# A nanobody interface with a Bacillaceae transposase/invertase

The starting design was a 123-residue nanobody set against a largely helical surface of a Bacillaceae transposase/invertase of the TIGR01784 family. Every structure and binding effect described here was predicted by computation, and none was measured. Residues are numbered sequentially along each chain, not by an antibody scheme.

Target sequence, possibly one domain of the protein: MLRRKDLLTTTELLEVRKLQNLILGSNSIFKTKRLERRIYEICENAEKRYHEFKGVKNERMDEISRIQDARREGKKEGVKEVVMALRNSGMQLKEISSYTHIDVQELELLLKE

Starting nanobody: QVQLQESGGGLVQAGGSLRLSCAASERSVQSMERGWFRQAPGREREFLAQIDDSDGETYYAESVKDRTTISRDNAKNTVYLEMNNLNADDTGIYFCAAWEWDDFDIIITRVYWGQGTQVTVSS

Computed backbone of the complex, before any changes:
Amino acid sequence: MLRRKDLLTTTELLEVRKLQNLILGSNSIFKTKRLERRIYEICENAEKRYHEFKGVKNERMDEISRIQDARREGKKEGVKEVVMALRNSGMQLKEISSYTHIDVQELELLLKE
Amino acid sequence: QVQLQESGGGLVQAGGSLRLSCAASERSVQSMERGWFRQAPGREREFLAQIDDSDGETYYAESVKDRTTISRDNAKNTVYLEMNNLNADDTGIYFCAAWEWDDFDIIITRVYWGQGTQVTVSS
Repeated sequence: MLRRKDLLTTTELLEVRKLQNLILGSNSIFKTKRLERRIYEICENAEKRYHEFKGVKNERMDEISRIQDARREGKKEGVKEVVMALRNSGMQLKEISSYTHIDVQELELLLKE
Repeated sequence: QVQLQESGGGLVQAGGSLRLSCAASERSVQSMERGWFRQAPGREREFLAQIDDSDGETYYAESVKDRTTISRDNAKNTVYLEMNNLNADDTGIYFCAAWEWDDFDIIITRVYWGQGTQVTVSS
């Protein structure tokens, strides 16, 4: 599974680190939200670049589909694994919801799958 | 609960050097980003330096890069900040921190701060 930071160029990674350090030092919720949005945009552009690059480099559509499916499957399974591990350690769904920012109803559905 | 404790602050002459230590109560911080910030009166905390536990890379604020070193000693669960050629603008409270980011959304998931140690540079 590819992490968003693995898709960044060296320049982009330095910019994200600068933004993260400004967030850590900030006392302002408005500044923090603006800086987080900028990080999200950088990561979103990197993901778009990665998919466009893979489309150009891949000779076959089935390779693109397999990569995308593995990312979706890995991301969903990774979240489920963390949720299951936390529950098995004795955490209630309400506590897990507060840590993950996933609604309790969504956690219940995730665990049923 | 993670506790971070800074030491090594105090009064320093201009042109002198500073060595701060940050001891952590839990080894769980060894998988976290560790770093140093400082705060002058009336200003937000300013990033100084960080060490990335995943690959050991160091990163510095441009304003202090040429005179600052961050290092770690995992056996002591401690991170150090050295800064040379101090001036009056370096006066402030120095904080160490440990933090994590969510790999998918680039969101801070946990942050721990030390209590801070005062550094005063006399001219």

The nanobody sat on the target through both its framework and its loops. Framework residues Phe37, Glu44, Arg45 and Phe47 met a stretch from target Asn21 to Lys31, while the binder's Glu33, Asp52 and Tyr59 converged on target Arg17. In CDR3, Trp99, Ile108 and Val111 gathered around target Leu24, and Trp101 lay against target Gln20. The middle of that loop reached the target's N-terminal segment and Cys43.

Each mutant was built on, and compared with, the best design up to that point, called the baseline.

## The middle of CDR3

The binder swap Asp105Trp seemed to leave predicted affinity intact. The aspartate had formed a salt bridge with target Arg4, whereas the tryptophan spread across target Lys5, Leu13, Val16, Arg17 and Gln20, and its backbone hydrogen-bonded to Gln20. The pose also shifted, so the broader packing may have been offset by the rearrangement or the lost charge pair. The swap was not kept.

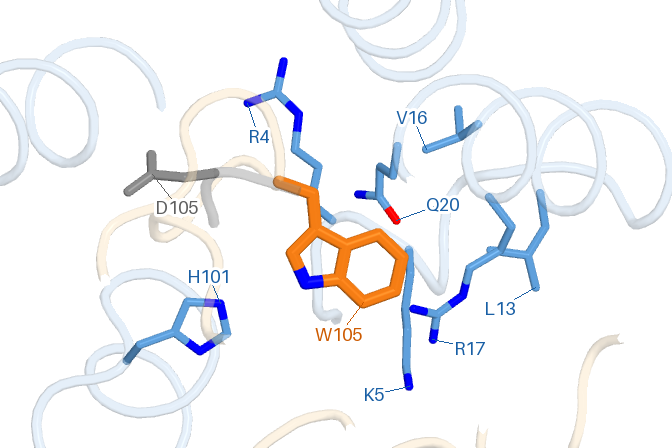
Asp105Trp, with the old side chain in gray, the new one in orange, and target residues including Arg4, Lys5, Leu13, Val16, Arg17 and Gln20 in blue. Each close-up shows one of several predicted models, with close polar atoms joined by dashes; only those that persist from model to model count as bonds in the text.

Against the target, the Ile106Met mutant was predicted to perform better than the baseline. Isoleucine had touched only target Cys43. Methionine kept that contact, reached target Lys5 and Val16, and made a backbone hydrogen bond to Gln20, while the binder's Ile107 settled against target Glu36. A longer side chain without a branch next to the backbone probably fitted this largely nonpolar site more easily. This mutant became the baseline.

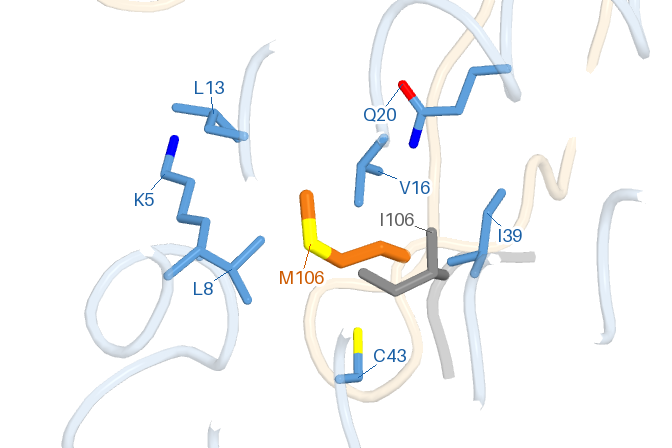
Ile106Met among target Lys5, Leu8, Leu13, Val16, Gln20, Ile39 and Cys43.

According to the structural model, Ile107Phe left binding to the target unaffected. The ring retained the isoleucine's contact with target Glu36 and extended to Ile39. That modest addition of nonpolar contact was apparently too little to matter, and isoleucine stayed in the baseline.

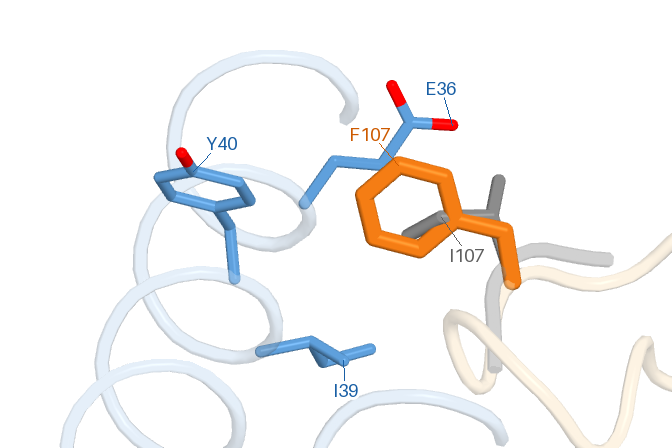
Ile107Phe beside target Glu36, Ile39 and Tyr40.

## CDR1 and CDR3 along the Arg17 helix and the N-terminal segment

Computed binding strength for the Glu33Lys mutant seemed level with the baseline. In this background the CDR1 glutamate only grazed target Arg17, and the lysine found no lasting partner. Elsewhere, the binder lost the Asp52 salt bridge to Arg17, the Met106 hydrogen bond to Gln20 and the Ile107 contact with Glu36. Its Gln50, Trp101 and Asp103 gained interactions with target Arg17, Gln20 and Lys5, respectively. These changes may have cancelled out, and the swap was dropped.

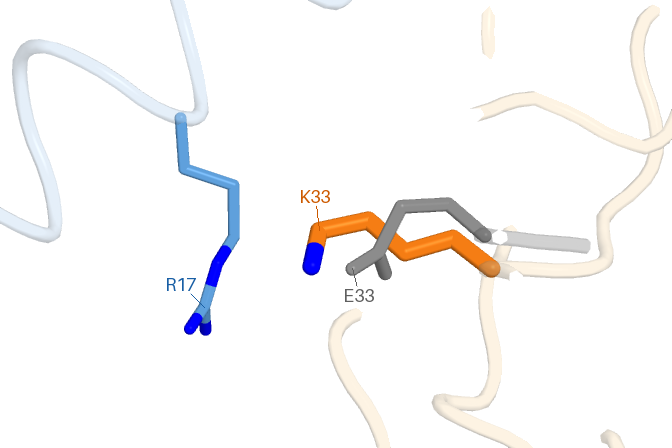
Glu33Lys near target Arg17.

With Met106Leu present, the binder's hold on the target was expected to stay the same. Leucine reproduced methionine's packing against target Lys5, Val16 and Cys43, along with the backbone hydrogen bond to Gln20. The sulfur therefore appeared dispensable. Since leucine and isoleucine differ only in where they branch, shape probably mattered at this position. Methionine was retained.

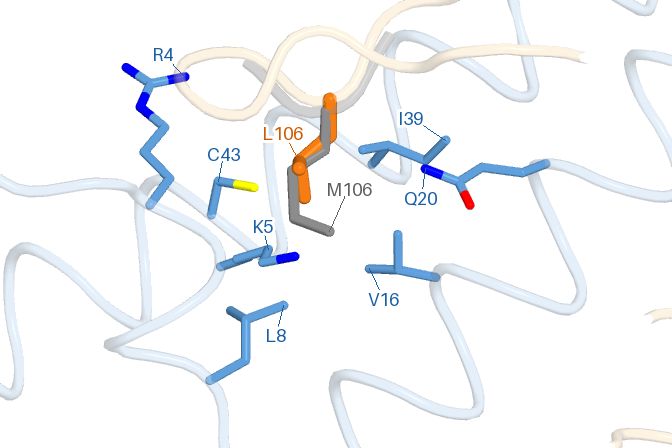
Met106Leu among target Lys5, Leu8, Val16, Gln20, Ile39 and Cys43.

Following Phe104Val and Ile107His together, the modelled complex showed unchanged binding. Valine, like the phenylalanine before it, merely brushed target Arg4. Histidine gave up the isoleucine's contact with target Glu36 without forming a stable one of its own, while the binder's Trp101 picked up target Lys5. Neither replaced side chain seemed to contribute much in this baseline, and neither swap was carried forward.

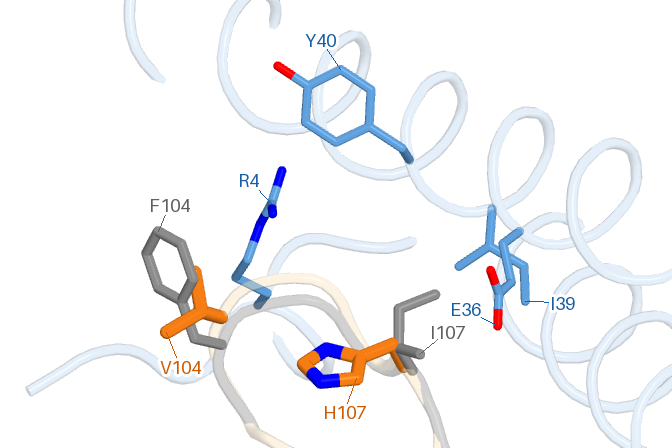
Phe104Val and Ile107His with target Arg4, Glu36, Ile39 and Tyr40.

The pair Trp101Leu and Phe104Asn seemed to enhance predicted affinity. Tryptophan had rested on target Arg17 and Gln20, and the smaller leucine only just reached Gln20. Asparagine, however, packed against target Arg4 and hydrogen-bonded to its backbone, which a phenylalanine side chain cannot do. The binder's Asp105 also gained packing and a salt bridge with target Lys5, plus a backbone hydrogen bond to Gln20, although binder Asp52 and Ile107 let go of target Arg17 and Glu36.

The loop may have seated more closely on the target's N-terminal segment, but the gain could not be assigned to either swap alone. Both joined Met106 in the baseline.

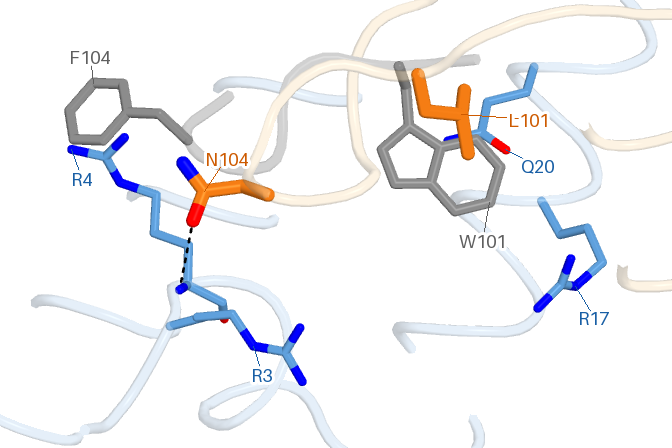
Trp101Leu and Phe104Asn with target Arg3, Arg4, Arg17 and Gln20.

The mutant combining Asp53Ser and Asp105Gly was predicted to perform on par with the baseline. Binder position 53, in CDR2, had no persistent target contact in either form. Glycine at 105 preserved the backbone hydrogen bond to target Gln20 but lost the packing and salt bridge with Lys5, and binder Met106 slipped off target Ile39. Salt bridges gained from binder Glu33 and Asp52 to target Arg17 may have compensated. Both aspartates were retained.

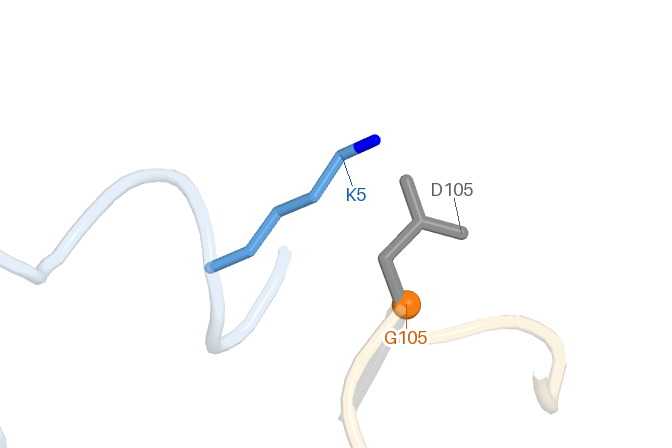
Asp105Gly beside target Lys5.

## The Ile39 helix and the Leu14 patch

According to the structural model, Ile107Phe increased binding when made on the baseline carrying Leu101, Asn104 and Met106. Here the isoleucine lay against target Ile39 and Tyr40, and phenylalanine covered both while also reaching Glu36. In the earlier background, where the same swap had been neutral, the ring had not engaged Tyr40. The intervening swaps had plausibly positioned the loop so that a broad aromatic face could span the whole patch. Phe107 entered the baseline.

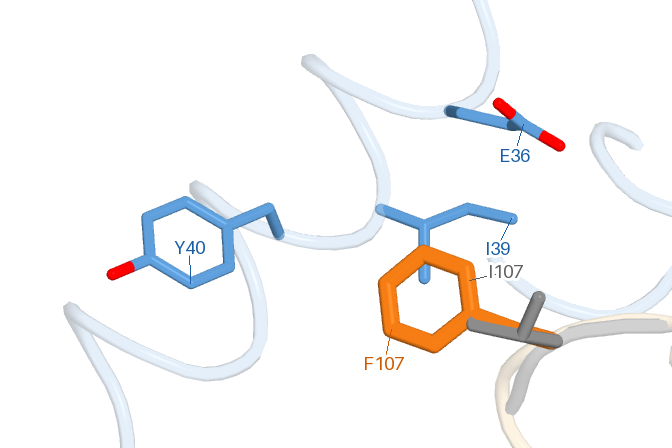
Ile107Phe with target Glu36, Ile39 and Tyr40.

Predicted binding strength for the Tyr59Trp mutant was level with the baseline. Both aromatic residues rested on target Leu14 and Arg17, but the tyrosine's hydrogen bond to Arg17 gave way to one from tryptophan to target Asn21. This CDR2 position appeared to accept either ring, with one polar interaction standing in for another. Tyrosine was kept.

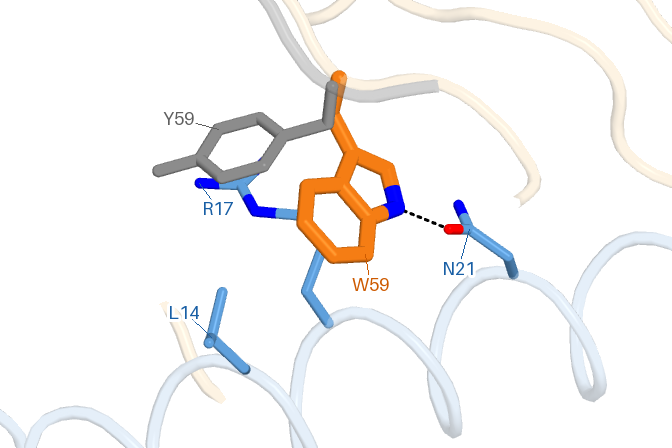
Tyr59Trp beside target Leu14, Arg17 and Asn21.

With Phe107Glu present, the binder's hold on the target was expected to loosen. The ring's packing against target Glu36, Ile39 and Tyr40 disappeared, and glutamate made no stable contact in its place. A carboxylate was probably ill suited to a surface combining nonpolar side chains with a negative charge of its own. The swap was discarded.

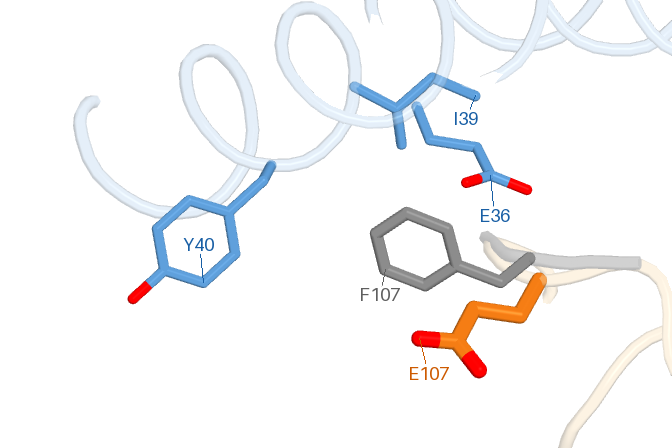
Phe107Glu near target Glu36, Ile39 and Tyr40.

Following Met106Phe and Phe107Arg, the modelled complex showed impaired binding. Phenylalanine at 106 kept all the methionine's partners and added target Leu13, but arginine at 107 lost the patch formed by target Glu36, Ile39 and Tyr40. Despite its positive charge, it did not pair with Glu36. The binder's Asn104 also lost its hydrogen bond to target Arg4, and Asp105 parted from target Lys5. The missing ring at 107 was a likely cost, though extra bulk at 106 could also have displaced the loop. Neither swap was kept.

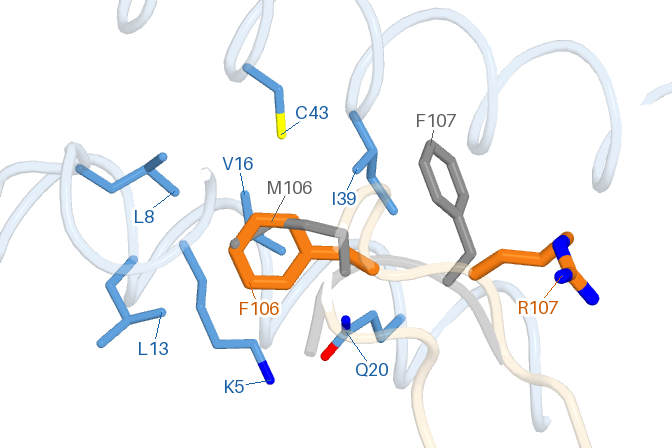
Met106Phe and Phe107Arg with target Lys5, Leu8, Leu13, Val16, Gln20, Ile39 and Cys43.

## Around target Gln20, Arg17 and Arg4

Together, Leu101Ser and Met106Ile seemed to diminish predicted affinity sharply. Leucine was by now packed against target Gln20, which the small serine scarcely reached. Isoleucine held on to target Lys5, Cys43 and the hydrogen bond to Gln20, but lost Leu8, Val16 and Ile39. The binder's Ile108 also came away from target Ile23. The thinner nonpolar packing agreed with the earlier comparison of isoleucine and methionine, although the serine's share of the loss could not be separated. The baseline stood.

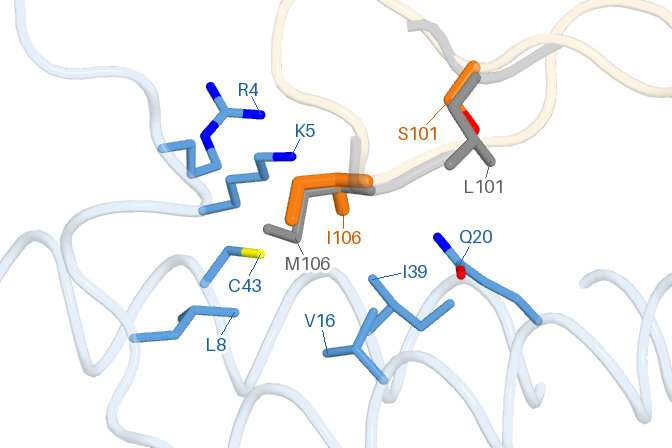
Leu101Ser and Met106Ile with target Lys5, Leu8, Val16, Gln20, Ile39 and Cys43.

Against the target, the Glu33Asn mutant was computed to perform on par with the baseline. In this background the glutamate formed a salt bridge with target Arg17. The neutral asparagine made no lasting contact, while the binder's Gln50 moved against Arg17. As with lysine at this position, the result suggested that the negative charge was dispensable. The swap was not adopted.

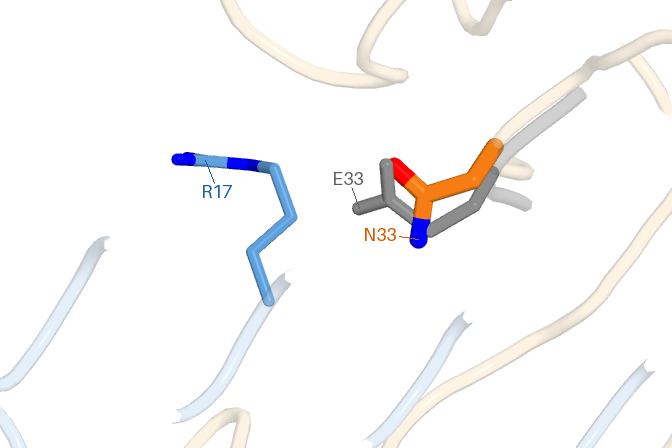
Glu33Asn near target Arg17.

According to the structural model, Leu101Phe decreased binding to the target. Both side chains lay against target Gln20, so the contacts did not explain the difference. A rigid ring may have been harder to accommodate within the loop, and leucine was retained.

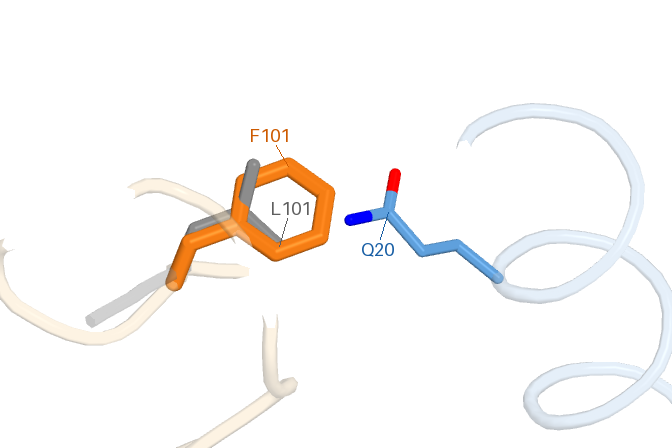
Leu101Phe beside target Gln20.

Predicted binding strength for the mutant bearing Leu101Met and Phe107Glu was far lower than for the baseline. Methionine maintained the contact with target Gln20, but glutamate abandoned target Glu36, Ile39 and Tyr40 and only skimmed Gln20. The losses spread along the loop, as binder Met106 left target Val16 and Ile39, and binder Ile108 left target Ile23. Because Phe107Glu alone had cost less, methionine at 101 probably added to the damage, at least in this combination. Both swaps were rejected.

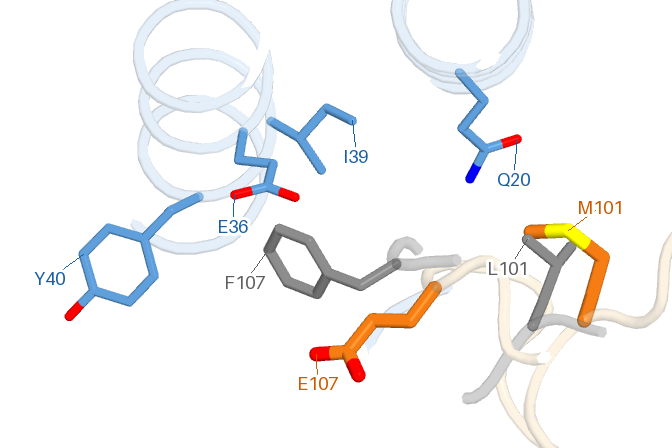
Leu101Met and Phe107Glu with target Gln20, Glu36, Ile39 and Tyr40.

With Asn104Asp in place, the binder's grip on the target was expected to hold. The similarly shaped aspartate preserved the packing against target Arg4 and the hydrogen bond to its backbone, and it added a salt bridge to the same residue. The charge pair brought no evident benefit, perhaps because its attraction was offset by the cost of shedding water. Asparagine stayed.

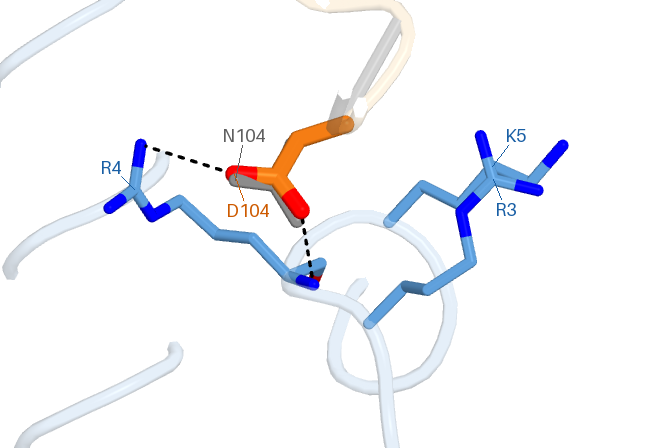
Asn104Asp beside target Arg3, Arg4 and Lys5.

Following Asp105Tyr, the modelled complex showed weaker binding. Tyrosine still rested on target Lys5 and kept the backbone hydrogen bond to Gln20, but the salt bridge to Lys5 was gone. That loss was an incomplete explanation, since the mutant containing glycine here had tolerated it. Bulk alone was also insufficient, as tryptophan had been neutral in the starting design, albeit with a shifted pose. Losing the bridge without compensating contacts may have been the cost. Aspartate was retained.

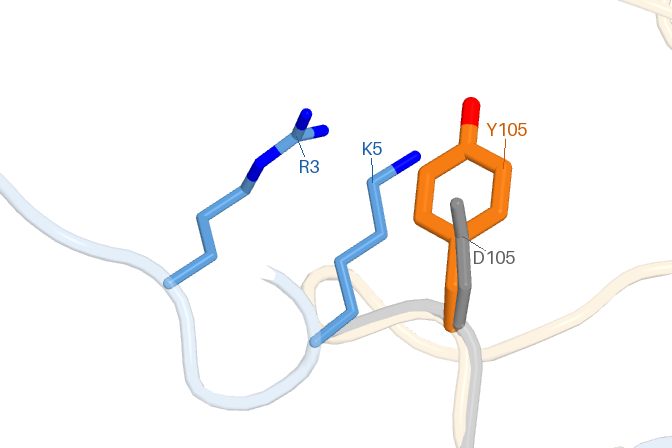
Asp105Tyr near target Arg3 and Lys5.

Leu101Asn seemed to diminish predicted affinity. The polar asparagine made only glancing contact with target Gln20, where leucine had packed. Further along the loop, binder Asp103 gained a salt bridge to target Arg3 and packing with Arg3 and Lys5, but binder Asn104 lost its hold on target Arg4, and Asp105 no longer lay against Lys5. Leucine may thus have helped to position its neighbours. The swap was not kept.

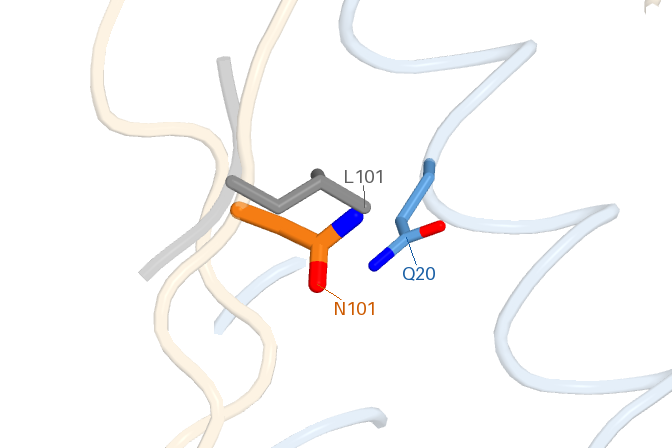
Leu101Asn beside target Gln20.

## The interface as a whole

The best design overall carried Trp101Leu, Phe104Asn, Ile106Met and Ile107Phe, all in CDR3. It was predicted to bind far better than the starting nanobody, with moderate confidence in the modelled interface.

Final sequence: QVQLQESGGGLVQAGGSLRLSCAASERSVQSMERGWFRQAPGREREFLAQIDDSDGETYYAESVKDRTTISRDNAKNTVYLEMNNLNADDTGIYFCAAWELDDNDMFITRVYWGQGTQVTVSS

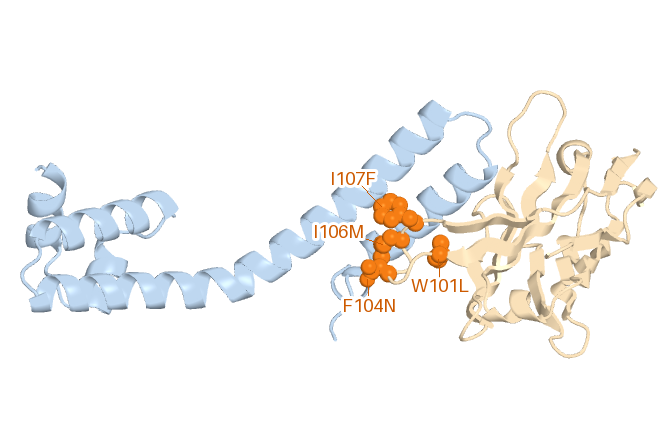
The final complex, with the target in pale blue, the binder in pale orange and the side chains that differ from the start as orange spheres.

The predictions favored a binder whose CDR3 laid closely fitted nonpolar side chains across the target's helices. Binder position 106 was best served by methionine, which reached target Lys5, Leu8, Val16, Ile39 and Cys43, with leucine an equal in the one background tested. Position 107 favored phenylalanine against target Glu36, Ile39 and Tyr40, once Leu101 and Asn104 were present. At 101, leucine beside target Gln20 did better than either aromatic phenylalanine or polar asparagine.

Toward the target's basic N-terminal segment, the predictions favored asparagine or aspartate at binder position 104, able to bond to the backbone of Arg4, and aspartate over tyrosine at 105. Binder positions 33 and 59 tolerated the swaps tried. The framework contacts and the cluster around target Leu24 persisted but were never varied, so their importance remained untested. The changes to avoid, by these predictions, were a charged residue in place of Phe107, a return to isoleucine at 106, tyrosine at 105 and the replacement of Leu101.